Client: Which surface does my minibinder cover on this acyl-CoA thioester hydrolase from Algoriphagus?

Target: MIKPDPAQLQREIAFSLPIQIRFSDIDGYMHVNNGIYFNYFEHARAVFLEQVCHWDIMEVGCVVGRIEMDYFRPIHVDDSIKALVKCSRVGNSSFDLEQYLVGETKSGDPHIFAKSKCILVSVDMKTMKPMPLPENYRAKLQSNS

Starting binder: DRYRSADVDVRVYDDGTVRVTIHNRKYQEVTVPVVGNEEVPITVFDDGTVRVIQEGNLRPDVDMYEDGTVEVDVRPQ

Here is the predicted structure of the unmutated complex.
Amino acid sequence: MIKPDPAQLQREIAFSLPIQIRFSDIDGYMHVNNGIYFNYFEHARAVFLEQVCHWDIMEVGCVVGRIEMDYFRPIHVDDSIKALVKCSRVGNSSFDLEQYLVGETKSGDPHIFAKSKCILVSVDMKTMKPMPLPENYRAKLQSNS
Amino acid sequence: DRYRSADVDVRVYDDGTVRVTIHNRKYQEVTVPVVGNEEVPITVFDDGTVRVIQEGNLRPDVDMYEDGTVEVDVRPQ
């Protein structure tokens, strides 16, 4: 499998979020559990929607329809990591986010740890059915692809 | 049958959790059935990359070990 270049990703993707590895994230082998990668991606996604898109989840819902997770390598406790988020597709009621966990080992070697492709659907909060993306959110998503 | 591969072991626990253990990192595709007609496709690539696809609220737990073993737990919702 061809892995994306972590240095190129960091240059090309504008939104980044440093991830603080917590002691509770670490298993008995001094690695971050891979299940926690999901939490890191979920957090980064929420921050992206709030800060970049100004998405008000109390007015327009946003639900995950599908996630494709690629696990490349374990994160060790002494790794320095950040989450990158970009919008890779905008549809009528849905959009895709591509997210990456990247960083450096203790020796400074750049690595990619995981990738997430996520299909999200805008949802009418009264009916819980898909609705067209509001134009203001669509514009923000398209500007941050 | 998805769990009949010599390299794959599937266990179903009393609480409905399904654990798939993949004993080597050769290319293979495994689909984990979940209660309620959902499926979790898993692809293992020759380079050790593991791809897990989920829909809805399923949240597979994936652990990769240095001996090449991959363990995926899928809990019922």

Consultant: Mainly the target's strand from Gly65 to Tyr71, which pairs backbone to backbone with the binder's fifth strand. The binder's sixth strand reaches the target's helix at Phe38 and Asn39. All structures and outcomes here are computed, from comparisons of predicted interfaces, and none is measured. The starting binder is our first template.

Client: Does aspartate in place of Phe45, with leucine in place of Arg51, improve recognition of the target?

Consultant: No, predicted recognition worsens sharply. In the template, Phe45 in the fourth strand rests against the target's Met1, and Arg51 in the fifth forms salt bridges with the target's Glu68 and Asp70. The mutant has no reliable docked position. Losing either the hydrophobic contact or the charge pairing could be responsible.

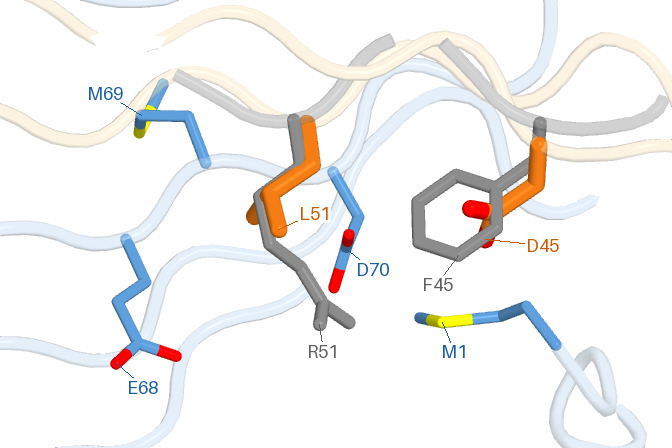
Leu51 and Asp45 near the target's Met1, Glu68 and Asp70, with old side chains gray, new ones orange and target residues blue. Each close-up shows one of several predicted models, with close polar atoms joined by dashes; a bond that most other predictions lack is treated as absent in the text.

Client: Does glutamate in place of Asp47 reduce the binder's hold?

Consultant: No, the predicted hold is about the same, so the template stays. Asp47, in a loop, only grazes the target's Met1 and Lys3. Glutamate keeps the charge and reaches far enough to lie against Met1, apparently to little benefit.

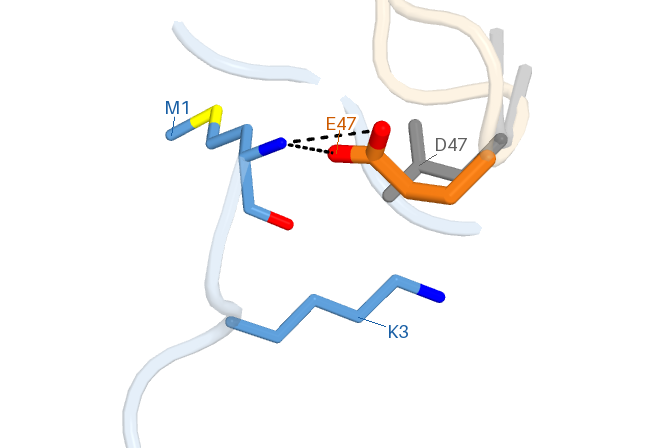
Glutamate in place of Asp47, beside the target's Met1 and Lys3.

Client: What is your verdict on glutamate in place of Arg51?

Consultant: Very unfavourable; predicted binding falls steeply. The salt bridges to the target's Glu68 and Asp70 become impossible, and no convincing complex emerges. An acid facing those acids is probably repelled. This substitution stands alone, so it shows that position 51 matters in itself.

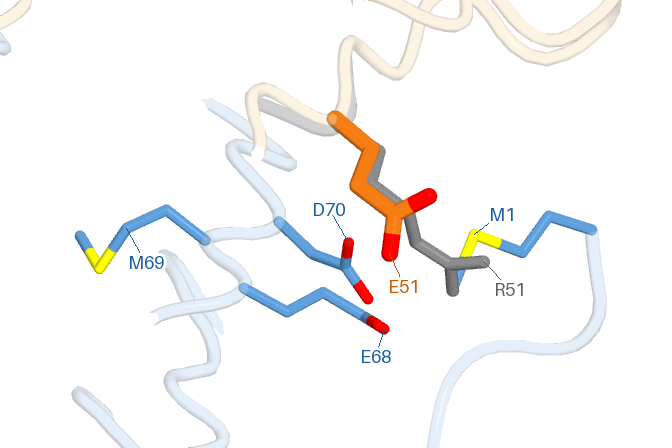
Glutamate in place of Arg51, laid onto the earlier design's pose, near the target's Glu68 and Asp70.

Client: I need something at least as good as the template. Does threonine in place of Glu55, with tyrosine in place of Gly56, clear that bar?

Consultant: It roughly matches it in the predictions, and the template is unchanged. At the end of the fifth strand, Thr55 gives up glutamate's contact with the target's Arg66. In the adjoining loop, Tyr56 lacks glycine's backbone hydrogen bond to the target's Gly65, but lies against Phe38, Glu42 and Val64 and hydrogen-bonds to Glu42. Gains and losses may cancel.

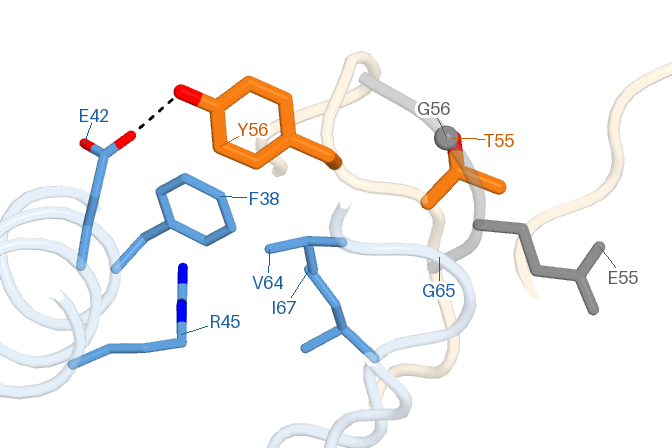
Tyr56 and Thr55, with the old binder laid onto the new pose, near the target's Phe38, Glu42, Val64 and Gly65.

Client: Assume phenylalanine in place of Asp47. Is binding predicted to drop?

Consultant: Yes, it is. The ring settles against the target's Met1, as glutamate did, but the binder's Gly56 loses its backbone bond to the target's Gly65. Since glutamate was tolerated, this loop may prefer an acidic or polar residue.

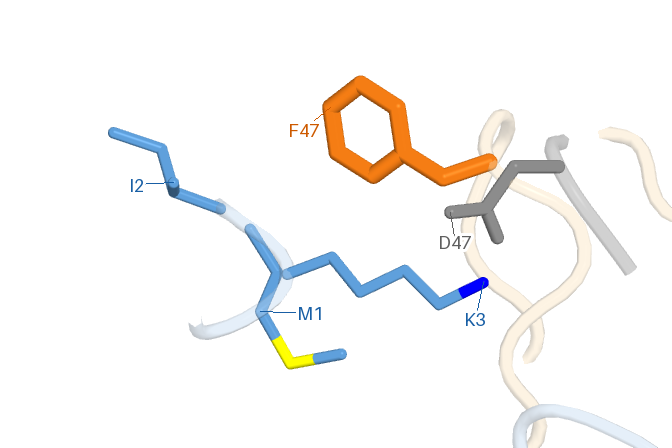
Phenylalanine in place of Asp47, beside the target's Met1, Ile2 and Lys3.

Client: What happens with glycine in place of Pro60?

Consultant: Predicted binding improves, and this mutant becomes the template. Proline, in the sixth strand, only brushes the target's Tyr71, whereas glycine's backbone hydrogen-bonds to it. The binder's Gln77 also gains contact with the target's Phe38, while its Glu55 leaves the target's Arg66. Proline is rigid and lacks an amide hydrogen, so removing it may let the strand settle better.

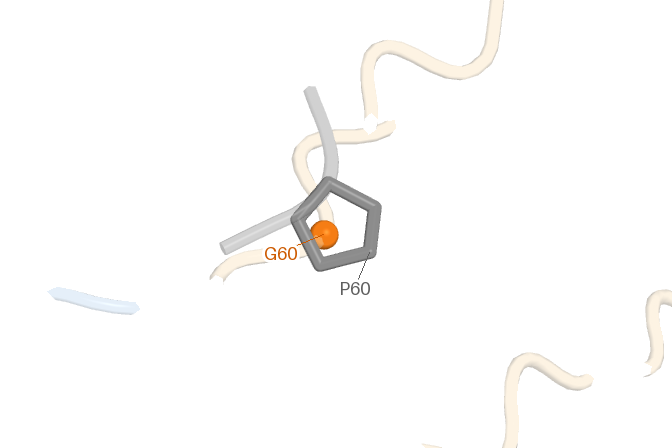
Glycine in place of Pro60, with no target residue close enough to be drawn.

Client: Does threonine in place of Val50 improve recognition?

Consultant: No, modelled recognition worsens. Both residues make the same backbone hydrogen bond from the fifth strand to the target's Tyr71, and the binder's Glu55 even returns to the target's Arg66. The contacts don't explain the drop; perhaps the binder's own fold prefers a nonpolar side chain here.

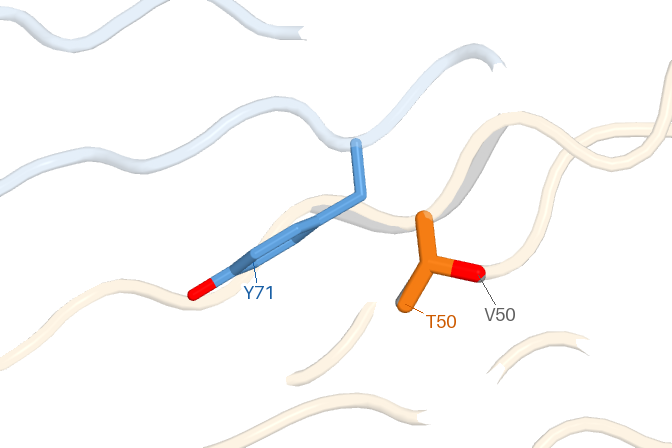
Threonine in place of Val50, beside the target's Tyr71.

Client: Does methionine in place of Gln54 loosen the hold?

Consultant: No, the predicted hold becomes firmer, so Met54 joins the template. Glutamine, in the fifth strand, touches the target's Ile67 and pairs with its backbone. Methionine does both and also reaches the target's Phe38 and Met69. A flexible, nonpolar side chain plausibly suits that hydrophobic patch better than an amide. The binder's Glu55 regains the target's Arg66, though Gly60 loses its bond to Tyr71.

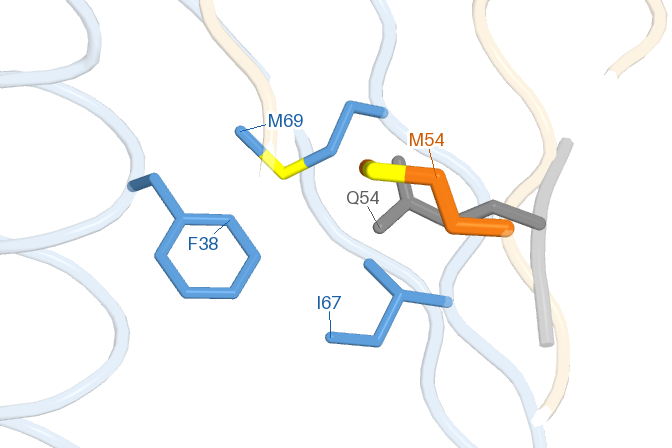
Methionine in place of Gln54, among the target's Phe38, Ile67 and Met69.

Client: How do you rate threonine in place of Asp63?

Consultant: Neutral; computed binding is essentially flat, and Asp63 stays. From the sixth strand, aspartate skims the target's loop at Val32, Asn33 and Asn34, while threonine skims only Asn34. Neither makes a firm contact here.

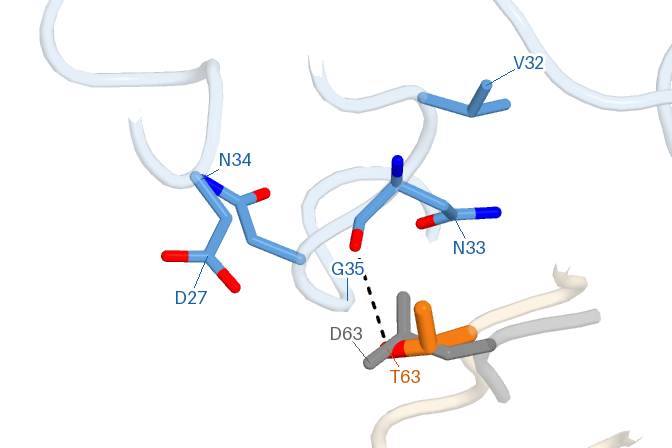
Threonine in place of Asp63, near the target's Asp27, Val32, Asn33 and Asn34.

Client: Does proline in place of Asp47, with arginine in place of Gln77, at least equal the template?

Consultant: No, it is predicted to fall far short. Pro47 loses the loop's light touch on the target. Arg77, at the binder's tail, keeps glutamine's contact with the target's Phe38 but brings a positive charge near the target's Arg45. The binder's Arg59 does gain a bond to the backbone of the target's Gly35. Charge repulsion, a stiffened loop or both could explain the loss.

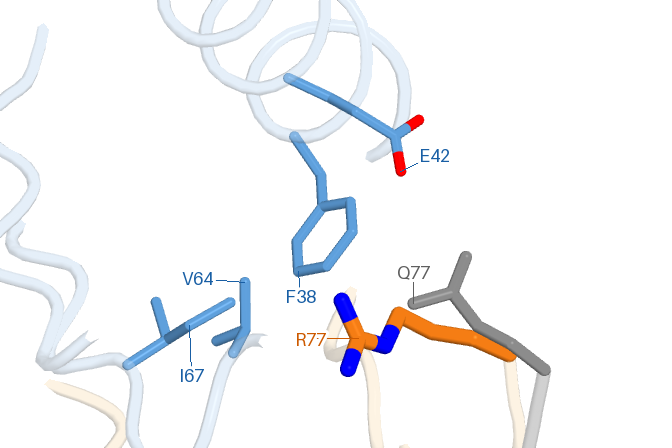
Arginine in place of Gln77, near the target's Phe38, Glu42, Val64 and Ile67.

Client: Suppose proline in place of Arg59. Is binding expected to drop?

Consultant: Yes, by a wide margin. Arginine, in the sixth strand, lies against the target's Phe38 and hydrogen-bonds to Asn39. Proline keeps only the Phe38 contact. The binder's Met54 also slips off that ring, although its Asn57 meets the target's Val64. The missing polar reach and a constrained backbone probably both contribute.

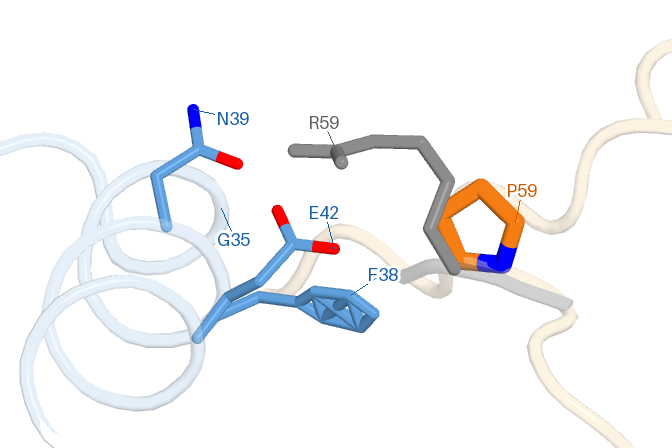
Proline in place of Arg59, near the target's Gly35, Phe38, Asn39 and Glu42.

Client: What happens with lysine in place of Val50 and tyrosine in place of Asp61?

Consultant: Predicted binding deteriorates severely. Lys50 keeps the backbone bond to the target's Tyr71. Tyr61, in the sixth strand, still touches the target's Gly35 but loses aspartate's hydrogen bond to its backbone. Either substitution may be harmful, especially as a milder polar change at position 50 already hurt.

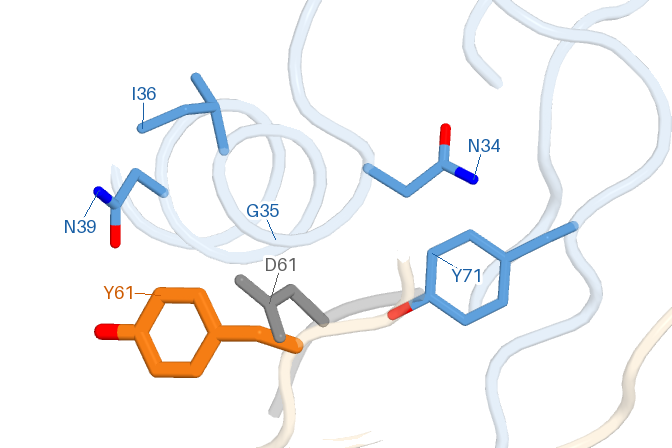
Tyrosine in place of Asp61, near the target's Asn34, Gly35, Ile36 and Tyr71.

Client: Does glutamine in place of Val35, with threonine in place of Asp63, improve recognition?

Consultant: Yes, predicted recognition improves, and both enter the template. Position 35 lies in a binder loop and makes no lasting target contact with either residue. Thr63 now hydrogen-bonds to the target's Asn34. The binder's Arg59 gains a salt bridge with the target's Glu42, and Asp61 touches and hydrogen-bonds to the target's Tyr71, while Met54 loses side-chain contact with Ile67. Thr63 alone was neutral, so Gln35 seems to help indirectly, alone or in combination; the contacts don't show how.

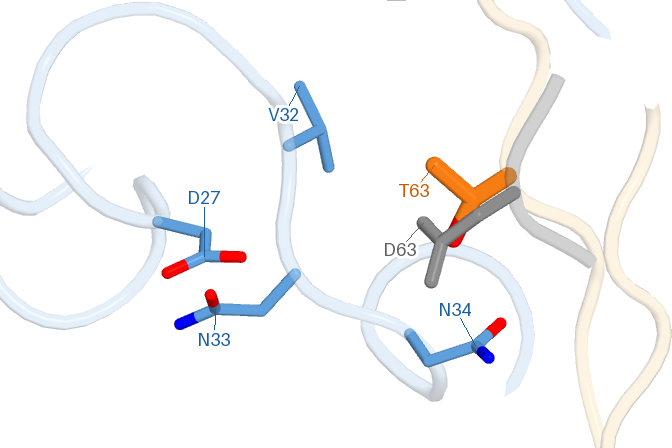
Threonine in place of Asp63, near the target's Asp27, Val32, Asn33 and Asn34.

Client: Does leucine in place of Asp61 weaken the hold?

Consultant: Yes, the modelled hold is reduced. In this template, Asp61 hydrogen-bonds to the target's Tyr71 and to the backbone of Ile36, Tyr37 and Phe38. That is the start of a helix, where exposed amide groups typically welcome a carboxylate. Leucine merely rests against the target's Asn33, Asn34 and Gly35. Losing that helix cap likely explains the drop, and fits the earlier tyrosine mutant too.

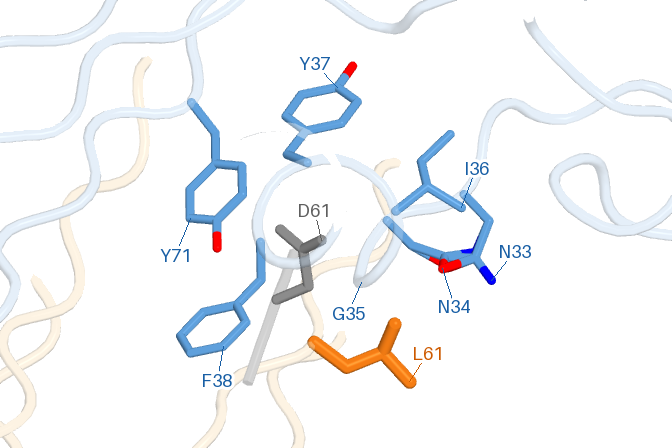
Leucine in place of Asp61, near the target's Asn33 to Phe38 and Tyr71.

Client: And your verdict on lysine in place of Thr49?

Consultant: Unfavourable; predicted binding goes down. Threonine, early in the fifth strand, sits against the target's Met1 and Phe72. Lysine keeps Phe72 and adds a salt bridge with Asp70, but leaves Met1. The binder's Met54 also touches the target's Met69 again. The new bridge may add little because the binder's Arg51 already pairs with Asp70.

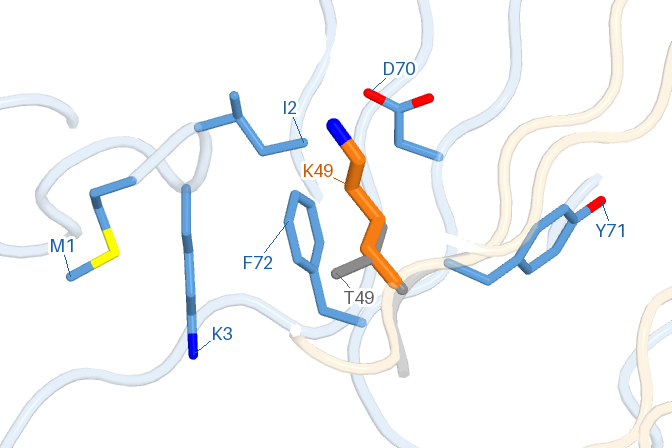
Lysine in place of Thr49, near the target's Met1, Asp70 and Phe72.

Client: Does threonine in place of Val52, with glutamine in place of Met54, match the template or better?

Consultant: No, it falls short in the predictions. Both positions keep their backbone pairing, but Thr52 loses valine's contact with the target's Tyr71, and Gln54 loses methionine's with Phe38. The binder's Arg59 trades the target's Glu42 for the Gly35 backbone, and Asp61 loses part of its helix cap. This fits a preference for nonpolar side chains here, though the blame can't be divided.

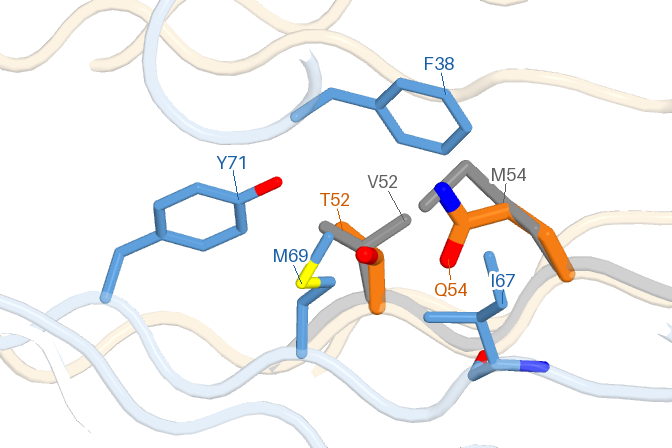
Gln54 and Thr52, near the target's Phe38, Ile67, Met69 and Tyr71.

Client: With tyrosine in place of Leu58, is binding predicted to drop?

Consultant: Yes, it is. Either residue, in the sixth strand, only grazes the target's Phe38, so the effect looks indirect. The binder's Arg59 loses its salt bridge to Glu42, Asp61 its bond to Ile36, and Ile53 its contact with Arg66. Renewed contacts from Met54 to the target's Ile67 and from Gly60 to Tyr71 apparently don't compensate.

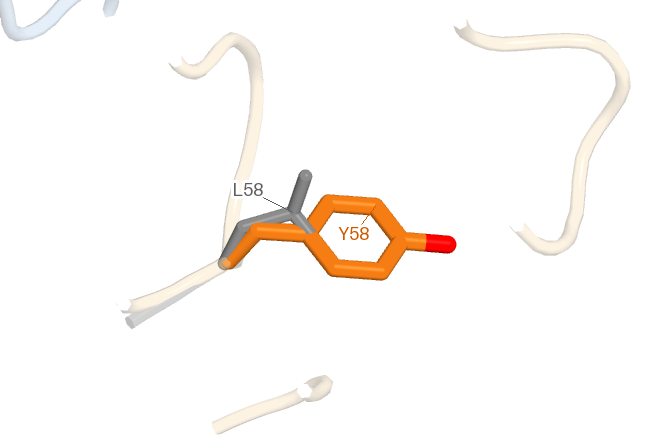
Tyrosine in place of Leu58, with no target residue close enough to be drawn.

Client: Which design comes out best overall?

Consultant: The template carrying Gln35, Met54, Gly60 and Thr63. Its interface is modelled with confidence, and it is predicted to bind far better than the starting binder.

Its sequence: DRYRSADVDVRVYDDGTVRVTIHNRKYQEVTVPVQGNEEVPITVFDDGTVRVIMEGNLRGDVTMYEDGTVEVDVRPQ

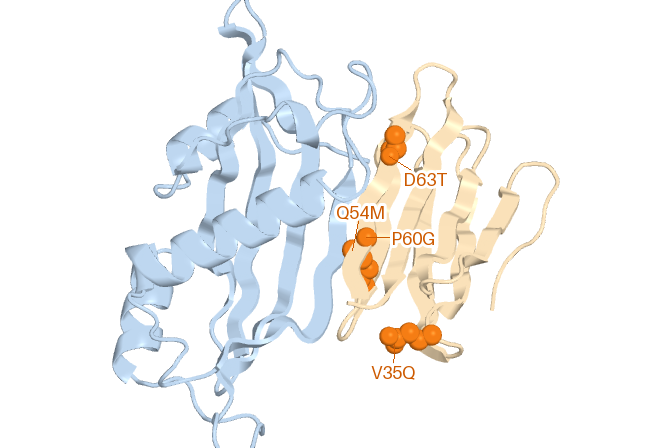
The whole final complex, with the target pale blue, the binder pale orange and side chains that differ from the start as orange spheres.

Client: So what does this target want from a binder?

Consultant: The predictions favour a strand paired along the target's Gly65 to Tyr71, through the backbones of binder positions 50, 52, 54 and 56. On that strand they favour arginine at 51 facing the target's Glu68 and Asp70, methionine at 54 against Phe38, and threonine over lysine at 49. Valine looks preferable at 50 and probably at 52.

On the neighbouring strand, they favour Arg59 reaching the target's Phe38 and Glu42, glycine over proline at 60, and Asp61 capping the helix. Thr63, bonded to the target's Asn34, helps only in the design that also carries Gln35.

They argue against an acid at 51, proline at 59, a bulky replacement for Asp61, and aromatic rings in place of Asp47 or Leu58. A positive charge near the target's Arg45 is also suspect. An extra contact or salt bridge is no guarantee of better predicted binding, particularly when existing contacts are lost with it.